The target was an aldehyde-activating protein from Pseudomonadota.

Target sequence: MDVKEGGCLCGAVRYRITGAPAAVVVCHCTHCQRASGSAYSINLLVGASHYVQTGETSCYTDSGDSGLPSYRHFCGKCGSPVRTEAMNLPEMMIVKAGTLDDPAGVMPQMEIYMEHAWGWHSPVATATQFAQAPVI

Starting binder: SKKMSKEEEARLKSILQMLQDAAEKLRDDGGDDEELKKEIRRTLIRILFALMLYTGDPEVAMKVIKAIMRMIKNGDPGEITFDTVMKLLEKYSQ

All structures and binding effects here were computed rather than measured, and they may be mistaken.

## Mutant 1: positions 11 and 44

The binder substitutions p.Arg11Tyr in helix 1 and p.Leu44Ile in helix 2 together came out behind in the prediction. Arg11 had formed a salt bridge with target Glu91, and Leu44 had rested against target Val135. Tyrosine cannot supply that positive charge, but the mutant had no reliable pose, and neither substitution could be blamed alone.

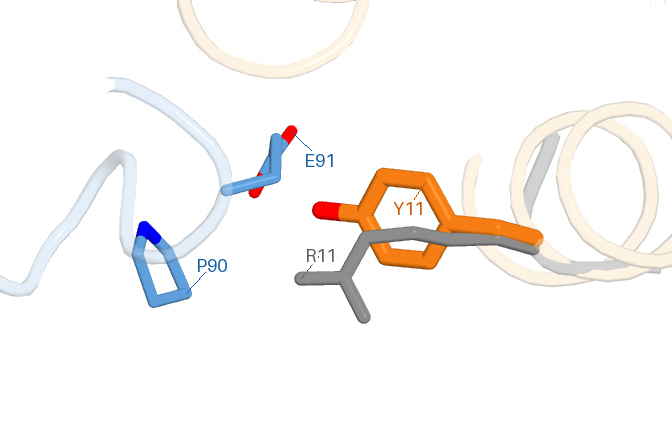
The p.Arg11Tyr mutant overlaid on the parent's pose near Pro90 and Glu91, with the old side chain gray, the new one orange and target residues blue. Here and below, any dashes link polar atoms that lie close in one sampled model; the description keeps to bonds found in a majority of the models.

## Mutant 2: position 62

Predicted affinity was lower with p.Met62Glu in helix 3. Methionine had lain against target Phe130 and Pro134, a nonpolar surface that probably offered a carboxylate little compensation for shedding water. The mutant's placement was uncertain.

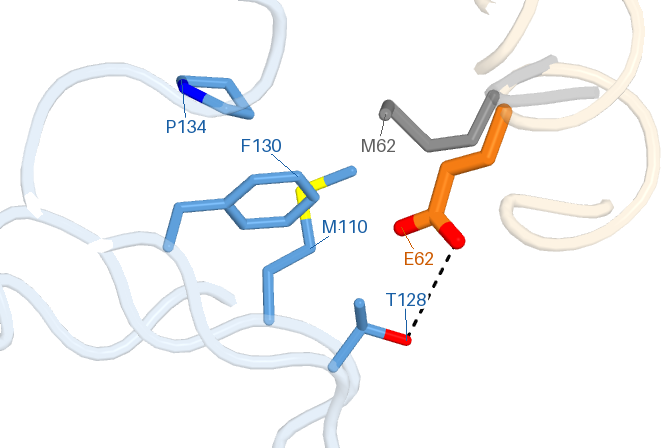
Binder p.Met62Glu beside target Met110, Thr128, Phe130 and Pro134.

## Mutant 3: position 58

Also in helix 3, p.Pro58Phe was predicted to strengthen binding. Proline had touched target Ala23 and Gln109, whereas the larger aromatic ring reached Met110 and Thr128, plausibly burying more nonpolar surface. Elsewhere, binder Arg42 traded target Ser66 for Leu68 and Asn88, binder Arg46 also gained Asn88, and the Arg11 salt bridge disappeared. This mutant became the parent sequence.

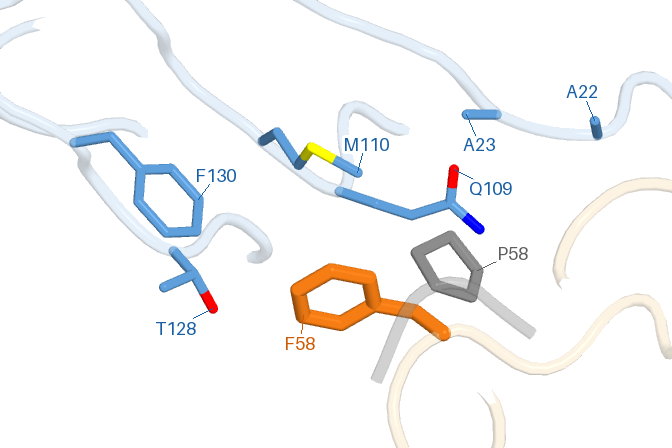
Binder p.Pro58Phe among target Ala23, Gln109, Met110, Thr128 and Phe130.

## Mutant 4: position 41

The helix 2 substitution p.Arg41Lys left predicted affinity about the same. Arginine had contacted target Ile136, while lysine only grazed Ala133 and Val135. Binder Met52 and Leu53 also lost touch with target Ala22 and Met92, respectively, at no evident cost. The parent sequence stayed.

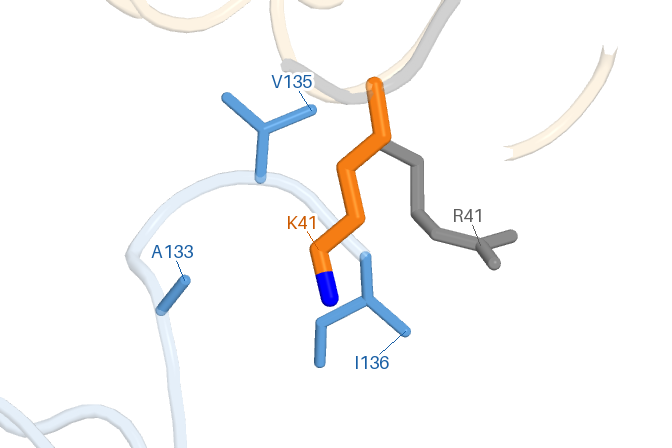
Binder p.Arg41Lys near target Ala133, Val135 and Ile136.

## Mutant 5: position 49

With p.Phe49Lys, the design was expected to be a much weaker binder. From helix 2, the phenylalanine had nestled among target Ala23, Leu45, Leu89, Met110 and Pro134. A flexible, charged chain was probably a poor replacement for a ring in such greasy surroundings, and no dependable pose emerged.

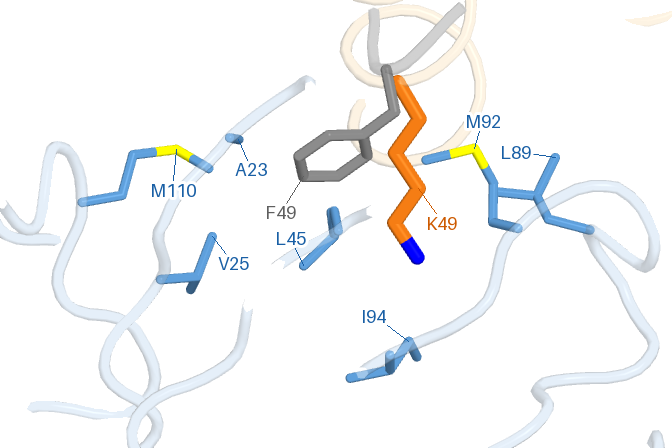
Binder p.Phe49Lys amid target Ala23, Leu45, Leu89 and Met110.

## Mutant 6: positions 15 and 53

Combining p.Ile15His in helix 1 with p.Leu53Ile in helix 2 came out far behind in the prediction. Ile15 had only brushed target Glu91, while Leu53 had met target Ala22, Gly47 and Met92. Isoleucine branches closer to the backbone and may have fitted badly, or histidine may have disturbed the binder's fold. The unresolved pose and paired substitutions left the cause open.

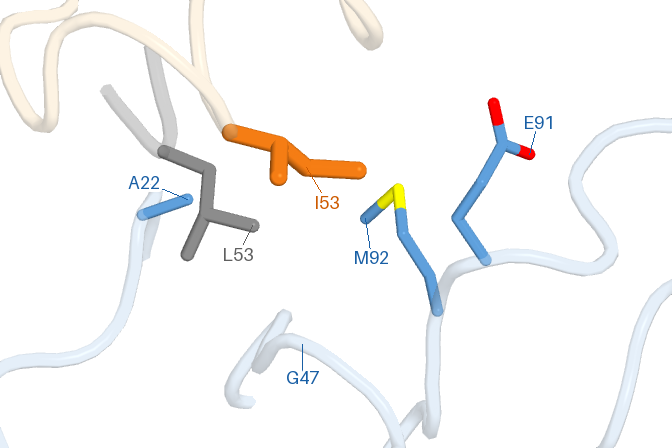
Binder p.Leu53Ile near target Ala22, Gly47, Glu91 and Met92.

## Mutant 7: position 44

The prediction was essentially unchanged by p.Leu44Asn in helix 2. Leucine's contact with target Val135 vanished, asparagine found no consistent partner, and binder Arg41 let go of target Ile136. These contacts seemed dispensable, but the parent sequence was kept.

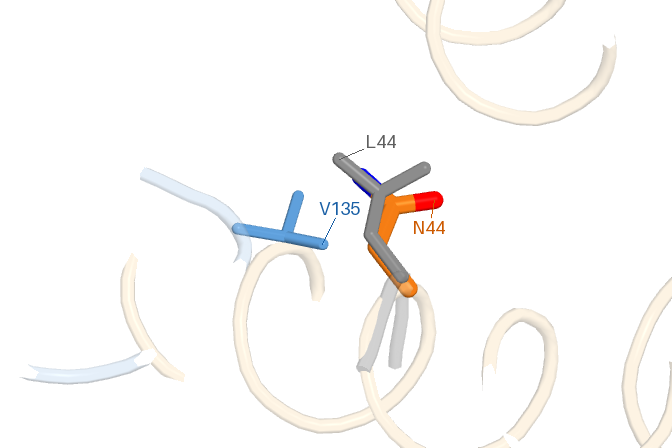
Binder p.Leu44Asn beside target Val135.

## Mutant 8: position 45

Next door, p.Ile45Val was about level with the parent sequence by the score. The shorter side chain still reached target Val135, suggesting that a small hydrophobic group sufficed. Binder Arg42 regained target Ser66, while Arg42 and Arg46 lost target Asn88, and binder Met52 lost target Ala22. The substitution was not retained.

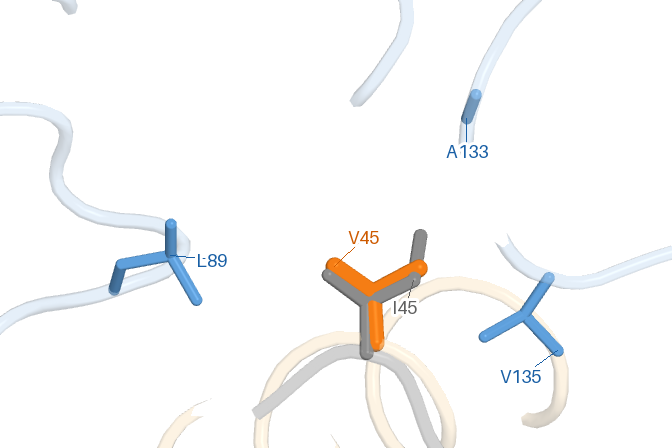
Binder p.Ile45Val near target Leu89, Ala133 and Val135.

## Mutant 9: position 53

On its own, p.Leu53Lys was predicted to weaken binding sharply. Leucine's contacts with target Ala22, Gly47 and Met92 gave way to an uncertain pose. Lysine's positive charge or extra length may have suited this spot poorly.

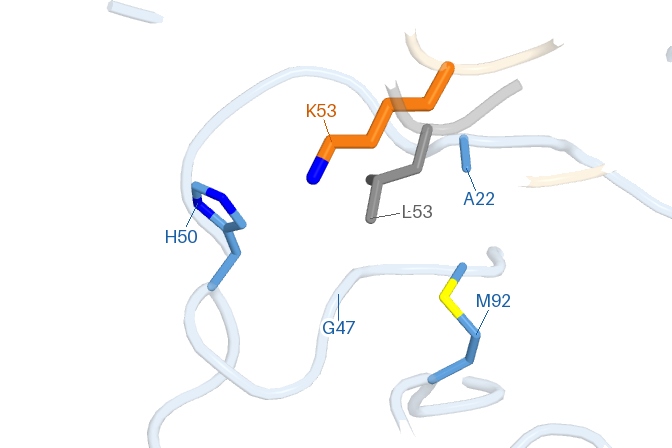
Binder p.Leu53Lys near target Ala22, Gly47, His50 and Met92.

## Mutant 10: position 49

Predicted affinity was far lower for p.Phe49Asp, and the binder could not be placed reliably. Aspartate was presumably too short and polar to fill the ring's place against target Leu45, Leu89 and Met110. With both charges faring badly, the loss of hydrophobic bulk looked like the shared cause.

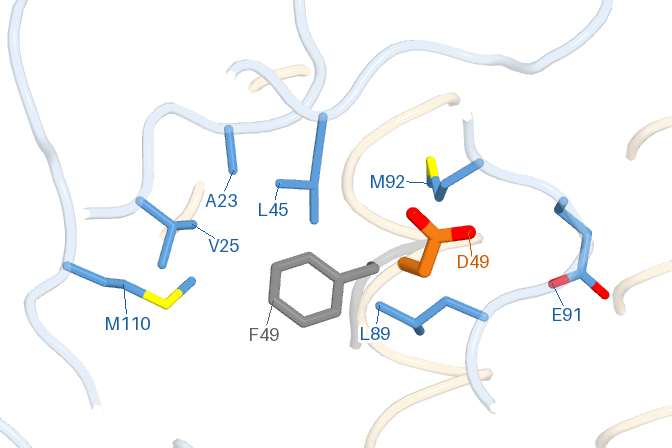
The p.Phe49Asp mutant overlaid on the parent's pose near target Ala23, Leu45, Leu89 and Met110.

## Mutant 11: positions 46 and 52

The helix 2 pair p.Arg46Leu and p.Met52Glu was greatly inferior by the score. Arg46 had run along target Asn88, Leu89 and Pro90 and formed a salt bridge with Glu91. Met52 had covered target Ala22, Ala23 and Met110. Removing the bridge or putting a charge on that nonpolar patch could each have hurt, and no trustworthy pose remained.

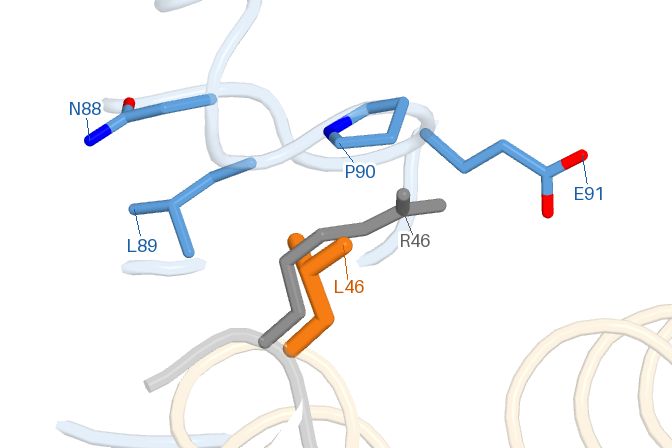
Binder p.Arg46Leu beside target Asn88, Leu89, Pro90 and Glu91.

## Mutant 12: positions 42 and 69

Together, p.Arg42Ile in helix 2 and p.Met69Glu in helix 3 came out ahead in the prediction. Arg42 had touched target Leu68 and Asn88; the more compact isoleucine sat against Ser66 and Asn88, and binder Lys38 also reached Ser66. Glu69 kept methionine's contact with target Ile136 and added a hydrogen bond to its backbone. Either a snugger fit or the new polar anchor could have helped, and both substitutions entered the parent sequence.

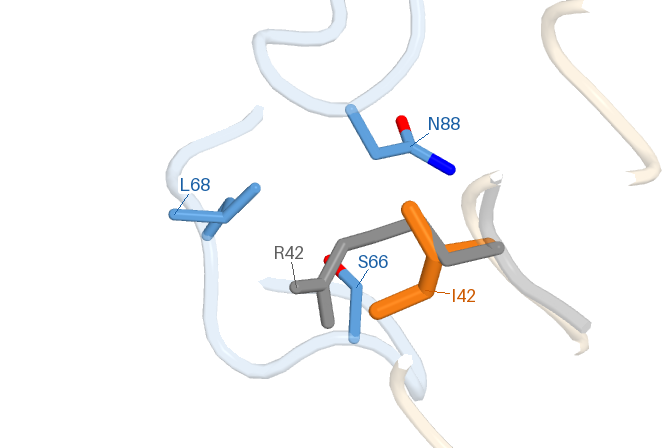
Binder p.Arg42Ile near target Ser66, Leu68 and Asn88.

## Mutant 13: position 58

Making p.Phe58Leu had little effect on predicted binding. Phenylalanine had spanned target Met110, Thr128 and Phe130, whereas leucine held only Met110, and binder Arg46, Phe49 and Met52 also shed contacts. A sizeable nonpolar side chain apparently served without being aromatic. Phe58 stayed in the parent sequence.

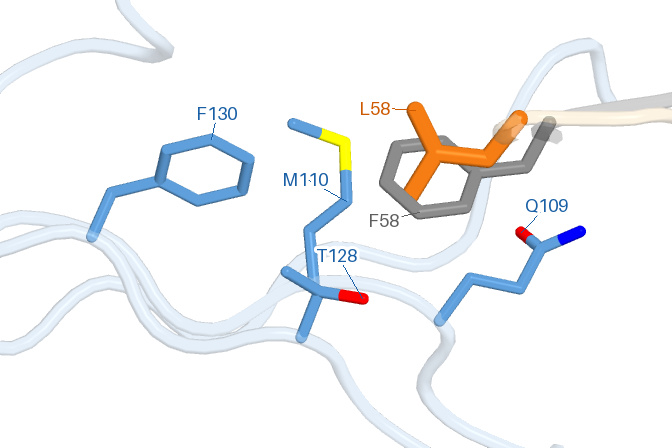
Binder p.Phe58Leu near target Gln109, Met110, Thr128 and Phe130.

## Mutant 14: positions 49 and 65

A mutant carrying p.Phe49Glu and, in helix 3, p.Ile65Val was expected to be a far weaker binder. The pose shifted. Glu49 kept target Leu89 but abandoned Ala23, Val25, Leu45 and Met110, instead hydrogen bonding to the backbone of Glu91 and Met92. Val65 met target Ile136, where isoleucine had skimmed Val135. The result matched the other charged replacements of Phe49, although valine's share was unknown.

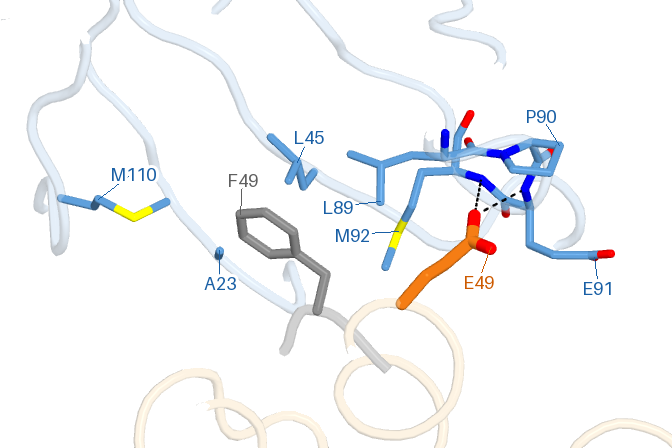
Binder p.Phe49Glu among target Leu45, Leu89, Glu91, Met92 and Met110.

## Mutant 15: position 46

The substitution p.Arg46Lys was predicted to weaken binding greatly. Lysine retained target Asn88 and Leu89 but lost Pro90 and the Glu91 salt bridge, while binder Phe49 slipped off target Ala23 and Val25. Positive charge alone was not enough, which suggested that arginine's reach and broad guanidinium group mattered.

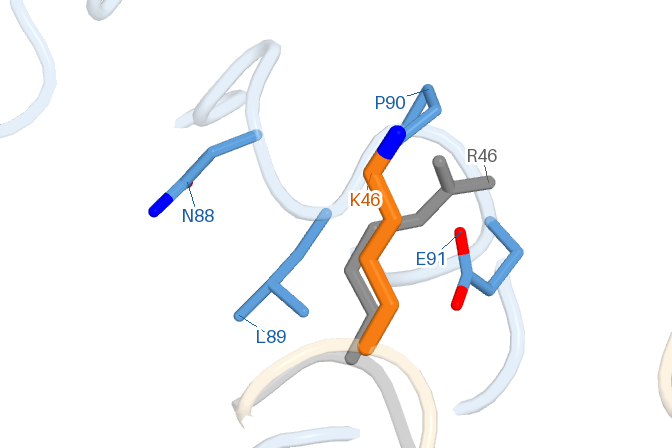
Binder p.Arg46Lys beside target Asn88, Leu89, Pro90 and Glu91.

## Mutant 16: position 53

Predicted affinity was higher with p.Leu53Glu, which joined the parent sequence. Glutamate touched target Ala22 and Met92 just as leucine had, and binder Met52 lost target Ala22, so the contacts did not explain the gain. Given the lysine result, this spot may have preferred negative to positive charge, though no salt bridge appeared.

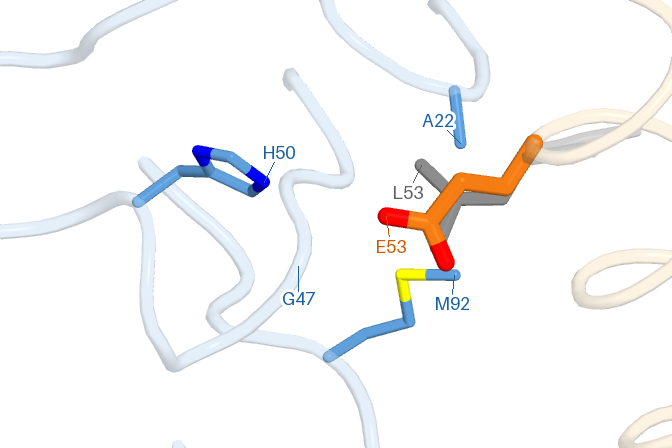
Binder p.Leu53Glu near target Ala22, Gly47, His50 and Met92.

## Mutant 17: position 41

Tried on the updated parent sequence, p.Arg41Lys came out behind in the prediction. Arginine had by now been contacting target Val135 and Ile136 and hydrogen bonding to the Ile136 backbone. Lysine instead lay against target Glu91 in a different pose. That hydrogen bond, absent in the earlier parent, may explain why a once neutral swap now carried a cost.

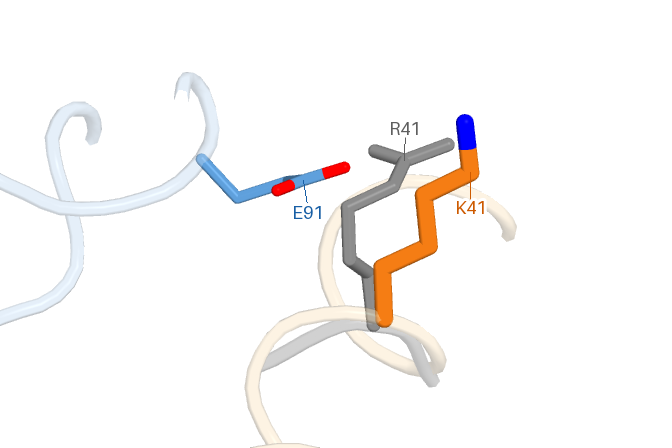
Binder p.Arg41Lys near target Glu91, with the parent overlaid on the new pose.

## Mutant 18: position 46

By itself, p.Arg46Leu was far inferior by the score. The binder adopted another pose, with leucine against target Ala22, away from arginine's partners Asn88 through Glu91. As with lysine, the salt bridge was gone, supporting the idea that Arg46 helped fix the binder's orientation.

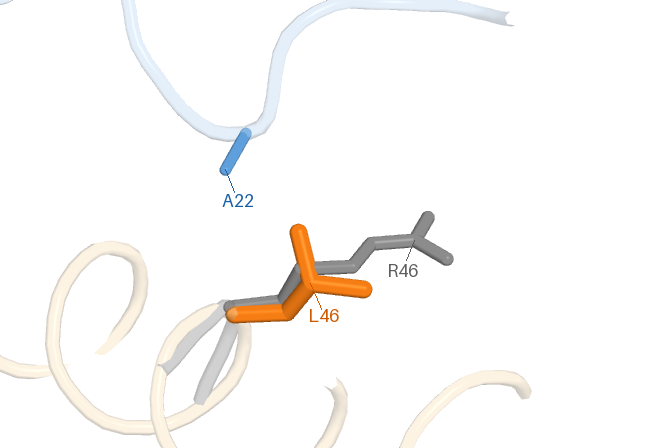
Binder p.Arg46Leu near target Ala22, with the parent overlaid on the new pose.

## What the predictions favored

The best design was mutant 16, carrying p.Arg42Ile, p.Leu53Glu, p.Pro58Phe and p.Met69Glu. It came out far ahead of the starting binder in the prediction, with a confidently modelled interface.

Final binder: SKKMSKEEEARLKSILQMLQDAAEKLRDDGGDDEELKKEIRITLIRILFALMEYTGDFEVAMKVIKAIERMIKNGDPGEITFDTVMKLLEKYSQ

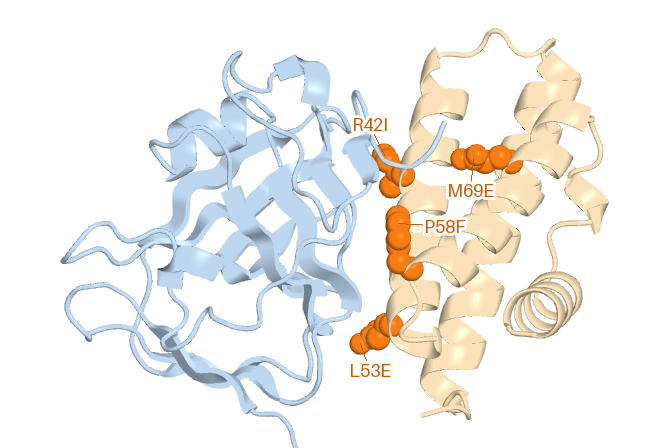
The final complex, with the target pale blue, the binder pale orange and side chains that differ from the start as orange spheres.

The predictions favored a hydrophobic center: binder Phe49 against target Ala23, Val25, Leu45, Leu89 and Met110, flanked by Met52, Met62 and phenylalanine or leucine at 58. Around it, they favored arginine at 46 for the salt bridge to target Glu91, arginine at 41 for the target Ile136 backbone, and glutamate at 53. Ile42 and Glu69 were supported only as a pair, while binder positions 44 and 45 tolerated asparagine and valine, respectively.

The changes to avoid were charge at binder position 49, glutamate at 62, lysine at 53, and replacement of Arg46 or, in the final design, Arg41, even by lysine.